Q: What is the target?

A: It is a polysaccharide pyruvyl transferase family protein from Enterococcus faecium. Every structure and outcome here is computed, and none is measured.

Q: The target sequence is: MKIGISTIVDYYNYGNRLQNYALQQVLYGMGHEVETIRNYYQNKSSNPSNKIYRVSLEIKNGTFISKIKNRRRNKRRQQKFIEFTRQNISETEYLINANTKDEELKNIGNKFDAFIIGSDKVWNYTFLRFSEFDFVTYSNRPKISYAASFGVSNIEESLKDLYRHGLTEIDYISVRVEAGNKIVKDLIGVNPPVVLDPTMLLTVNEWKILTKNSALHIQQNYVVTYFLGDMTSEYLSYIKSYVRKKI

The starting binder, a nanobody, is: QVQLQESGGGLVQPGGSLRLSCAASGFTGPPKLMSWVRQAPGEGREWVSRIWSPLDSPYYADSVKGRFTIARDNVKNTLYLLMDSLKSDDTAVYYCARSNVINVHIEGMQYWGQGTQVTVSS

Here is the predicted structure of the unmutated complex.
């Protein structure tokens, strides 16, 4: 099958990139074609008074110079993560955002046989990048959430209708933590299984291949220590069976 | 050339009423999200009210619930905010905002009007 991964696509965080990679590699191992959908909703504010006010507070509080130094360091890190992604993750050539026309969104939704939504903090409304696209609202093709998380313990009342709508459109839901299970139960009355993060599904040897080919100069012991799991064959078989059964 | 133009602001006494209008022009499709956002002097911007399609369920901030009403006229491409029982705390610049995608942050709104001043003098 051709599967679209809907996940956080940013270039500042090892965990985000590694869970995206792990999910891709699991799906490849099952014999699927896989692409990560480049979804970048965030618009920059065009209101100059807000920017000027923020900068004035930062200067008054002594944080402005620290933010300039952090911004330059973050740009260098970002380039390393962009190169890591280019080398290791199959992303779509196109980008969807708030300016993407409805016809183009429909065409994108029809390129895939199914969608996998996850994992870490994909539904965190405190992130500026979060939107209805993180529920793949632009497609009616089968949707599975794997080890998705909210990054919060409660959904604000003003957002519950959006979350209820988005979650109801997902055919099969699994979450990463018990807090997410409670949110799904409270909003739509479904009791989703709590499953391991995708990074726990790869073997040590699979991770070693990544560290040899990475542009990020990720230390092998960091990757092996952080994501090394002696996964029981039973647990891995459960996850593979779950994904197959729901696709 | 997409544009949002607010009107209807002004000076009003406490307990008074105003109707704000936001005329939309140049857009090629219906909005998914229309909202009113306000900013008092020296404060951040806050949601006043918003209306989503297809949910069609208006949201109101607790501070204005029961006093303000959001409405839209899709034929005229106009969003309204009916403000009743105005208080001095309602003094702010009121912005109309629009997005073609349902989002949850003020910073994520795609299109903004210039704002209209509402002043409630006590």
């Amino acid at each position: 099958m051709k599967i679209g991964i809907s996940t956080i696509v940013d270039y500042y965080n090892y965990g985000n990139r590694l869970q995206n990679y792990a999910l891709q590699q699991v799906l490849y191992g099952m014999g699927h074609e896989v692409e990560t959908i480049r979804n970048y909703y965030q618009n920059k504010s065009s209101n100059p008074s807000n920017k000027i006010y923020r900068v004035s507070l930062e200067i008054k509080n002594g944080t402005f110079i620290s933010k300039i130094k952090n911004r330059r360091r973050n740009k260098r890190r970002q380039q390393k993560f962009i190169e890591f992604t280019r080398q290791n993750i199959s992303e779509t050539e196109y980008l969807i955002n708030a300016n993407t026309k409805d016809e183009e969104l429909k065409n994108i939704g029809n390129k895939f046989d199914a969608f996998i939504i996850g994992s870490d903090k994909v539904w965190n409304y405190t992130f500026l990048r979060f939107s209805e696209f993180d529920f793949v609202t632009y497609s009616n093709r089968p949707k599975i959430s794997y080890a998705a998380s909210f990054g919060v313990s409660n959904i604000e009342e003003s957002l519950k209708d959006l979350y209820r709508h988005g979650l109801t459109e997902i055919d099969y839901i699994s979450v990463r933590v018990e807090a997410g299970n409670k949110i799904v139960k409270d909003l739509i009355g479904v009791n989703p299984p709590v499953v391991l993060d995708p990074t726990m599904l790869l073997t040590v040897n699979e991770w070693k291949i990544l560290t040899k080919n990475s542009a990020l100069h990720i230390q092998q012991n960091y990757v092996v220590t952080y994501f090394l799991g002696d996964m029981t064959s039973e647990y891995l078989s459960y996850i593979k069976s779950y994904v197959r059964k729901k696709i | 050339q997409v544009q949002l133009q607010e009107s209807g602001g002004g000076l009003v006494q406490p307990g008074g009423s105003l109707r704000l209008s936001c005329a939309a022009s140049g857009f090629t499709g219906p909005p998914k999200l229309m909202s009113w956002v306000r900013q008092a002097p020296g404060e951040g911007r806050e949601w006043v009210s918003r209306i989503w399609s297809p949910l069609d369920s208006p949201y109101y901030a607790d501070s204005v619930k029961g006093r303000f009403t959001i409405a839209r006229d899709n034929v005229k491409n106009t969003l309204y905010l009916l403000m009743d029982s105005l208080k001095s705390d309602d003094t702010a610049v009121y912005y109309c905002a629009r997005s073609n995608v349902i989002n949850v942050h003020i910073e994520g709104m795609q299109y903004w009007g210039q704002g209209t001043q509402v002043t409630v003098s006590s």

Where is the site?

A: It spans target loops around Y41, A98 and Y125 to S131, and helical residues including E132, L159, L162 and H165. Numbering is sequential along each chain, with no antibody scheme. Each design modifies the baseline, the best binder so far.

Q: Does the CDR3 swap M109L tend to improve or spoil binding?

A: The starting binder has no reliable pose, so M109's contacts are unknown. The swap is predicted to improve binding and enters the baseline. L109 makes no lasting target contact, so contacts don't explain the gain.

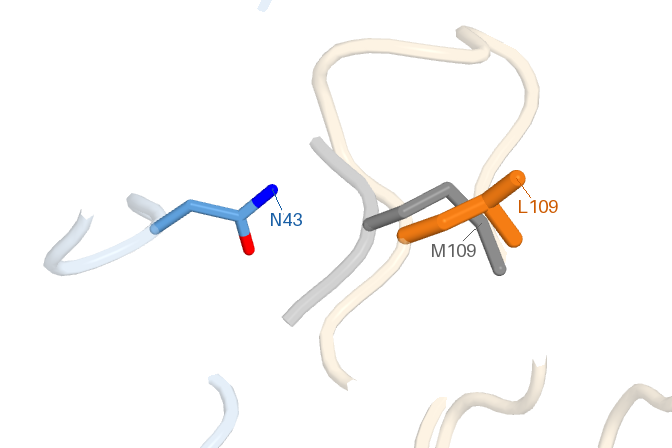
M109L is shown near target N43, with the old side chain gray, the new one orange and the target blue. Only one of the repeated predictions is pictured each time, with dashes for its possible hydrogen bonds; some don't hold up in repeat predictions, and the text doesn't count them.

Q: Should I prioritize V104P with G108A, both in CDR3?

A: V104 rests against target Y125, F130 and L159, and G108's backbone hydrogen-bonds to target Y41. Yes, predicted binding rises, and both swaps are kept. P104 still meets F130 and L159, A108 grazes target Y41 and N43, and binder V101 and N103 let go of Y41. Proline may stiffen the loop usefully, but neither swap can be credited alone.

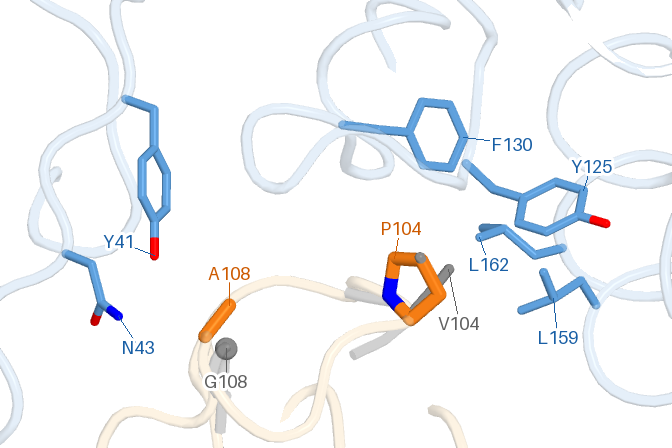
V104P and G108A are shown with target Y41, Y125, F130 and L159.

Q: Does I102H in CDR3 give better affinity than the baseline?

A: I102 pairs its backbone with that of target E132 and lies against E132 and L162. No, predicted affinity is far poorer. The binder loses its defined pose, perhaps because histidine is too polar beside L162.

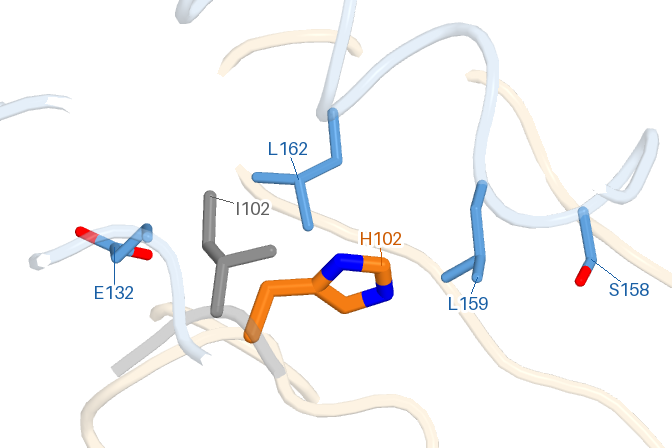
I102H is shown with target E132, L159 and L162.

Q: Does H105F in CDR3 help or harm binding?

A: H105 hydrogen-bonds to the target backbone at Y125 and F127 and nestles against T126, F127 and L128. The predicted harm is large, leaving no dependable pose. Phenylalanine keeps a ring but cannot make those bonds, which likely matters.

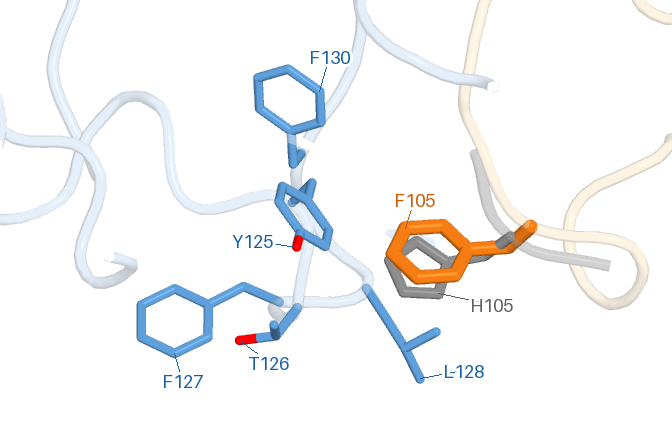
H105F is shown with target Y125, T126, F127 and L128.

Q: Is K32R in CDR1 with S57P in CDR2 worth prioritizing?

A: K32 forms a salt bridge with target E132, and S57 brushes target D161. No, expected binding falls. R32 and P57 retain those same contacts, leaving the loss unexplained.

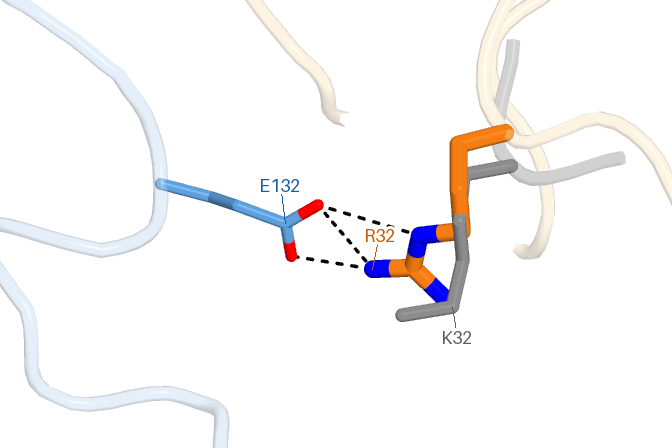
K32R is shown with target E132.

Q: Does Y59T in CDR2 with V101N in CDR3 raise affinity?

A: Y59 leans on target S158, and V101 on target A98, E132 and F133. No, modelled affinity is far poorer, and the pose becomes uncertain. Losing the ring, making position 101 polar, or both could be responsible.

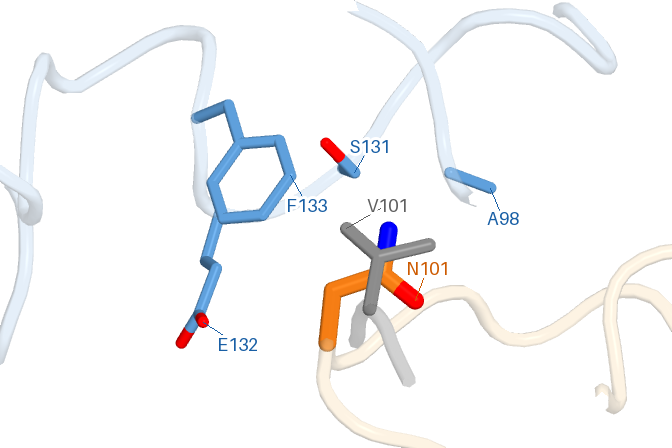
V101N is shown with target A98, E132 and F133.

Q: Does L55E in CDR2 improve or spoil binding?

A: L55 sits against target D161 and H165. The swap spoils predicted binding. E55 only skims H165, plausibly because the negative charge of D161 repels it.

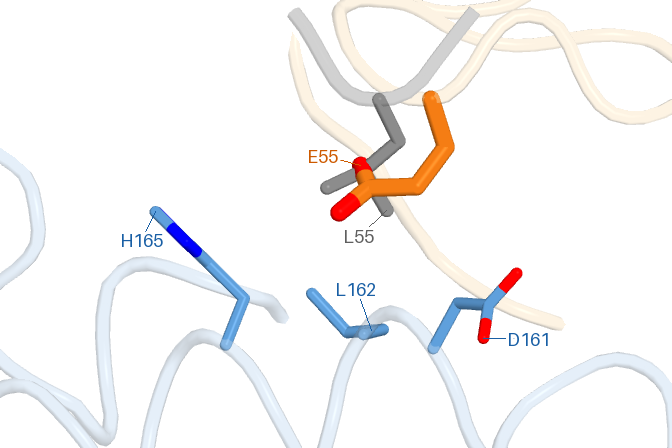
L55E is shown with target D161, L162 and H165.

Q: Should I prioritize L55N with I102N?

A: L55 contacts target D161 and H165, and I102 target E132 and L162. No, computed binding falls. N55 hardly reaches D161, while N102 keeps the backbone pairing with E132 but loses L162. Reduced nonpolar packing at either position is a likely cause.

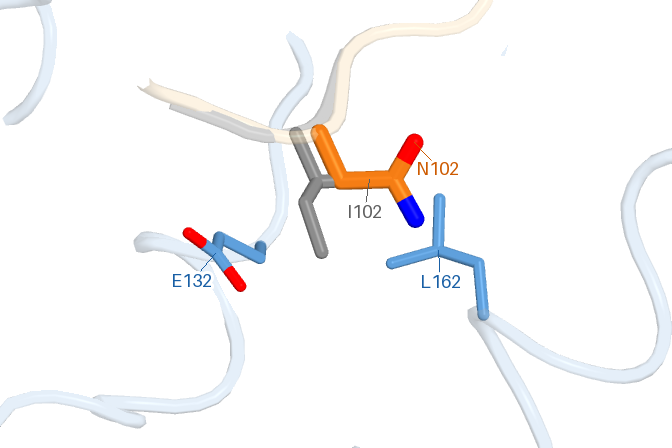
I102N is shown with target E132 and L162.

Q: Does I102Q beat the baseline's affinity?

A: The isoleucine again starts against target E132 and L162. No, predicted affinity is far poorer, with no settled pose. A polar amide probably suits this partly hydrophobic spot badly.

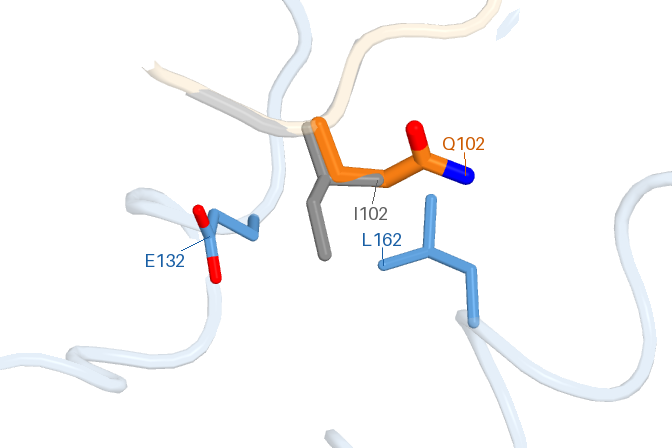
I102Q is shown with target E132 and L162.

Q: Does R50N in CDR2 tend to strengthen or weaken binding?

A: R50 hydrogen-bonds to target S158. Predicted binding weakens greatly, and the binder cannot be placed reliably. Asparagine may be too short to reach that helix.

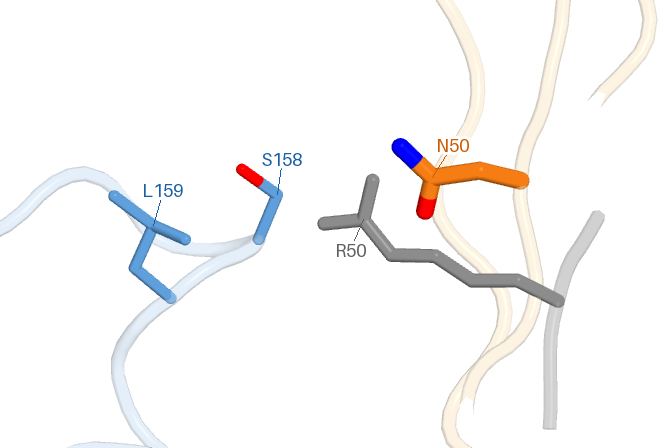
R50N is shown with target S158 and L159.

Q: Should I favor I102L with P104V when choosing designs to make?

A: I102 meets target E132 and L162, and P104 target F130 and L159. No, expected binding falls sharply, and no clear pose remains. An earlier baseline holds a pose with V104, so leucine's different branching may contribute, though the effects cannot be separated.

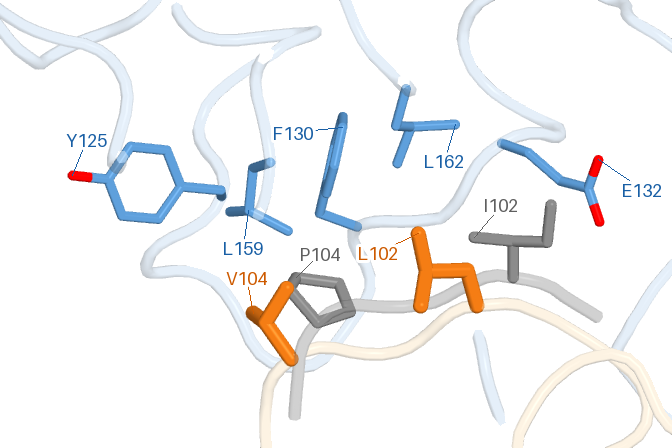
I102L and P104V are shown with target F130, E132, L159 and L162.

Q: Does I102V with E107D, also in CDR3, give better affinity?

A: I102 touches target E132 and L162, and E107's backbone hydrogen-bonds to target N43. No, modelled affinity is poorer. V102 keeps isoleucine's partners, while D107 loses that bond and only brushes target Y41, N43 and L128. Either the missing bond or valine's smaller surface could account for it.

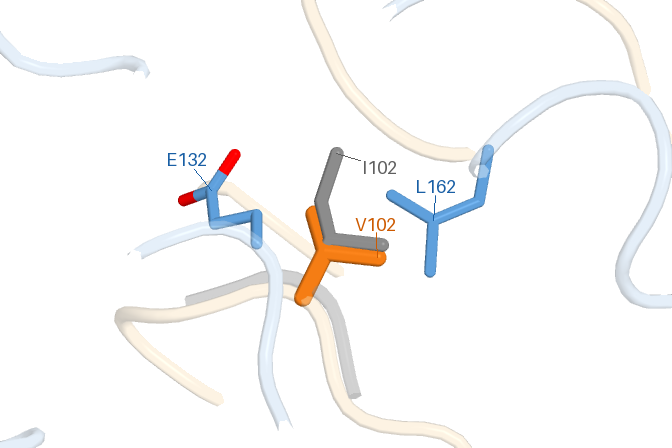
I102V is shown with target E132 and L162.

Q: Does V101P improve or spoil binding?

A: V101 fits against target A98, E132 and F133. The swap badly spoils predicted binding and leaves the pose unresolved. Proline may distort the backbone just where binder residue 102 pairs with the target.

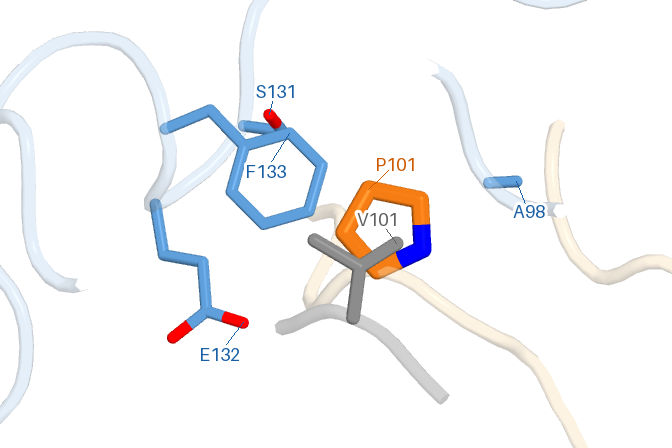
V101P is shown with target A98, E132 and F133.

Q: Should I prioritize I102F?

A: I102 has backbone bonds to target E132 and rests on E132 and L162. Yes, predicted binding rises greatly, making this the baseline. F102 keeps those contacts and adds target L159, suggesting that a large nonpolar ring fills the space by these leucines better. Elsewhere, binder W52 now touches and hydrogen-bonds to E132, binder K32 moves its salt bridge from E132 to target D102, and binder R50 loses a hydrogen bond to target S158, though it bonds to that residue's backbone.

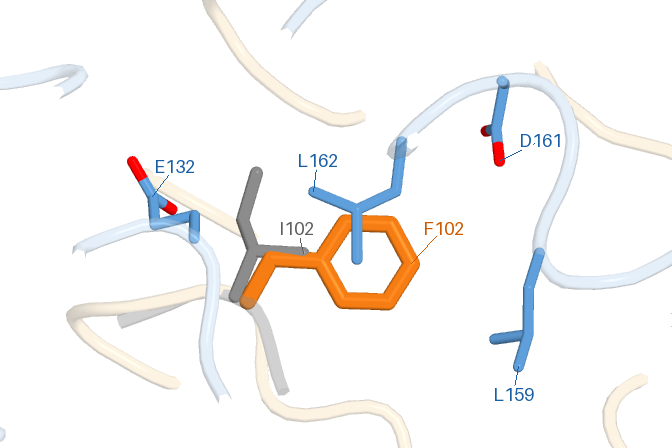
I102F is shown with target E132, L159, D161 and L162.

Q: Does F102V with P104V give better affinity than this baseline?

A: F102 contacts target E132, L159 and L162, and P104 now meets target Y125, F130 and L159. No, predicted affinity is far poorer. The pose shifts: V102 packs only against L162 and loses the backbone pairing, and V104 keeps only L159. Binder K32's salt bridge and W52's hydrogen bond disappear, while binder R50 and Y59 reach target E156 and E157. The valines together seem to anchor CDR3 poorly.

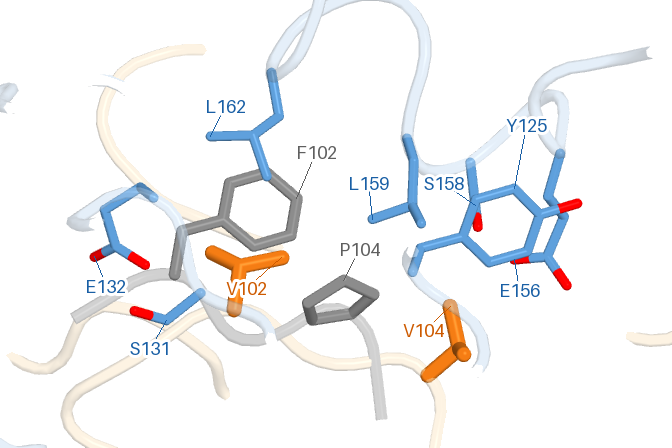
F102V and P104V are shown with target Y125, E132, L159 and L162.

Q: Does N103W in CDR3 help or harm binding?

A: N103 hydrogen-bonds to the backbone of target F130. The swap harms predicted binding. W103 lies against target Y41, A98 and S131, but that packing apparently fails to repay the lost bond.

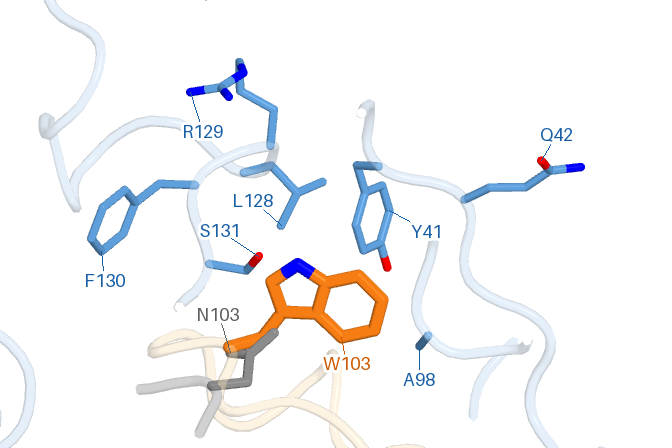
N103W is shown with target Y41, A98, F130 and S131.

Q: Which design is best overall?

A: The one carrying M109L, V104P, G108A and I102F, which has a confidently modelled interface and far better predicted binding than the start. Its sequence is: QVQLQESGGGLVQPGGSLRLSCAASGFTGPPKLMSWVRQAPGEGREWVSRIWSPLDSPYYADSVKGRFTIARDNVKNTLYLLMDSLKSDDTAVYYCARSNVFNPHIEALQYWGQGTQVTVSS

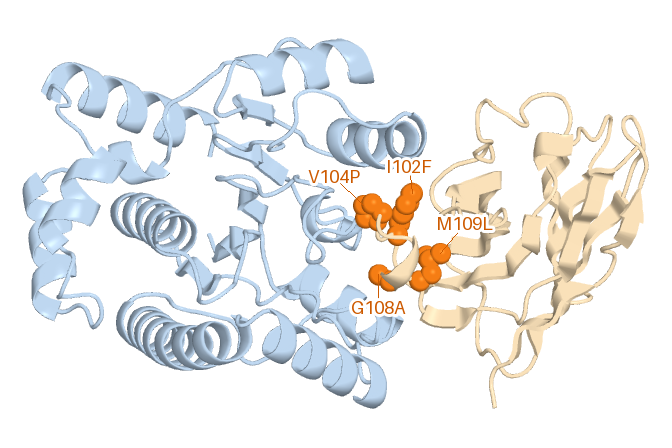
The final complex is shown with the target pale blue, the binder pale orange and side chains that differ from the start as orange spheres.

Q: What does this target want from a binder?

A: The predictions favor a CDR3 that combines nonpolar packing with hydrogen bonds to the target's backbone. Compact V101, aromatic F102 and rigid P104 supply the packing, notably F102 against target L159 and L162. The backbone of F102 and the polar side chains of N103 and H105 supply the bonds. In CDR2, they favor long R50 reaching target S158 and D161, and nonpolar L55 beside target H165, with W52 adding contact nearby.

They disfavor polar residues at binder position 102, proline at 101, an acid at 55, a short side chain at 50, and trading the hydrogen bonds at 103 or 105 for aromatic bulk. Leucine or valine at 102 and asparagine at 101 also fare poorly, though each appears only alongside another swap.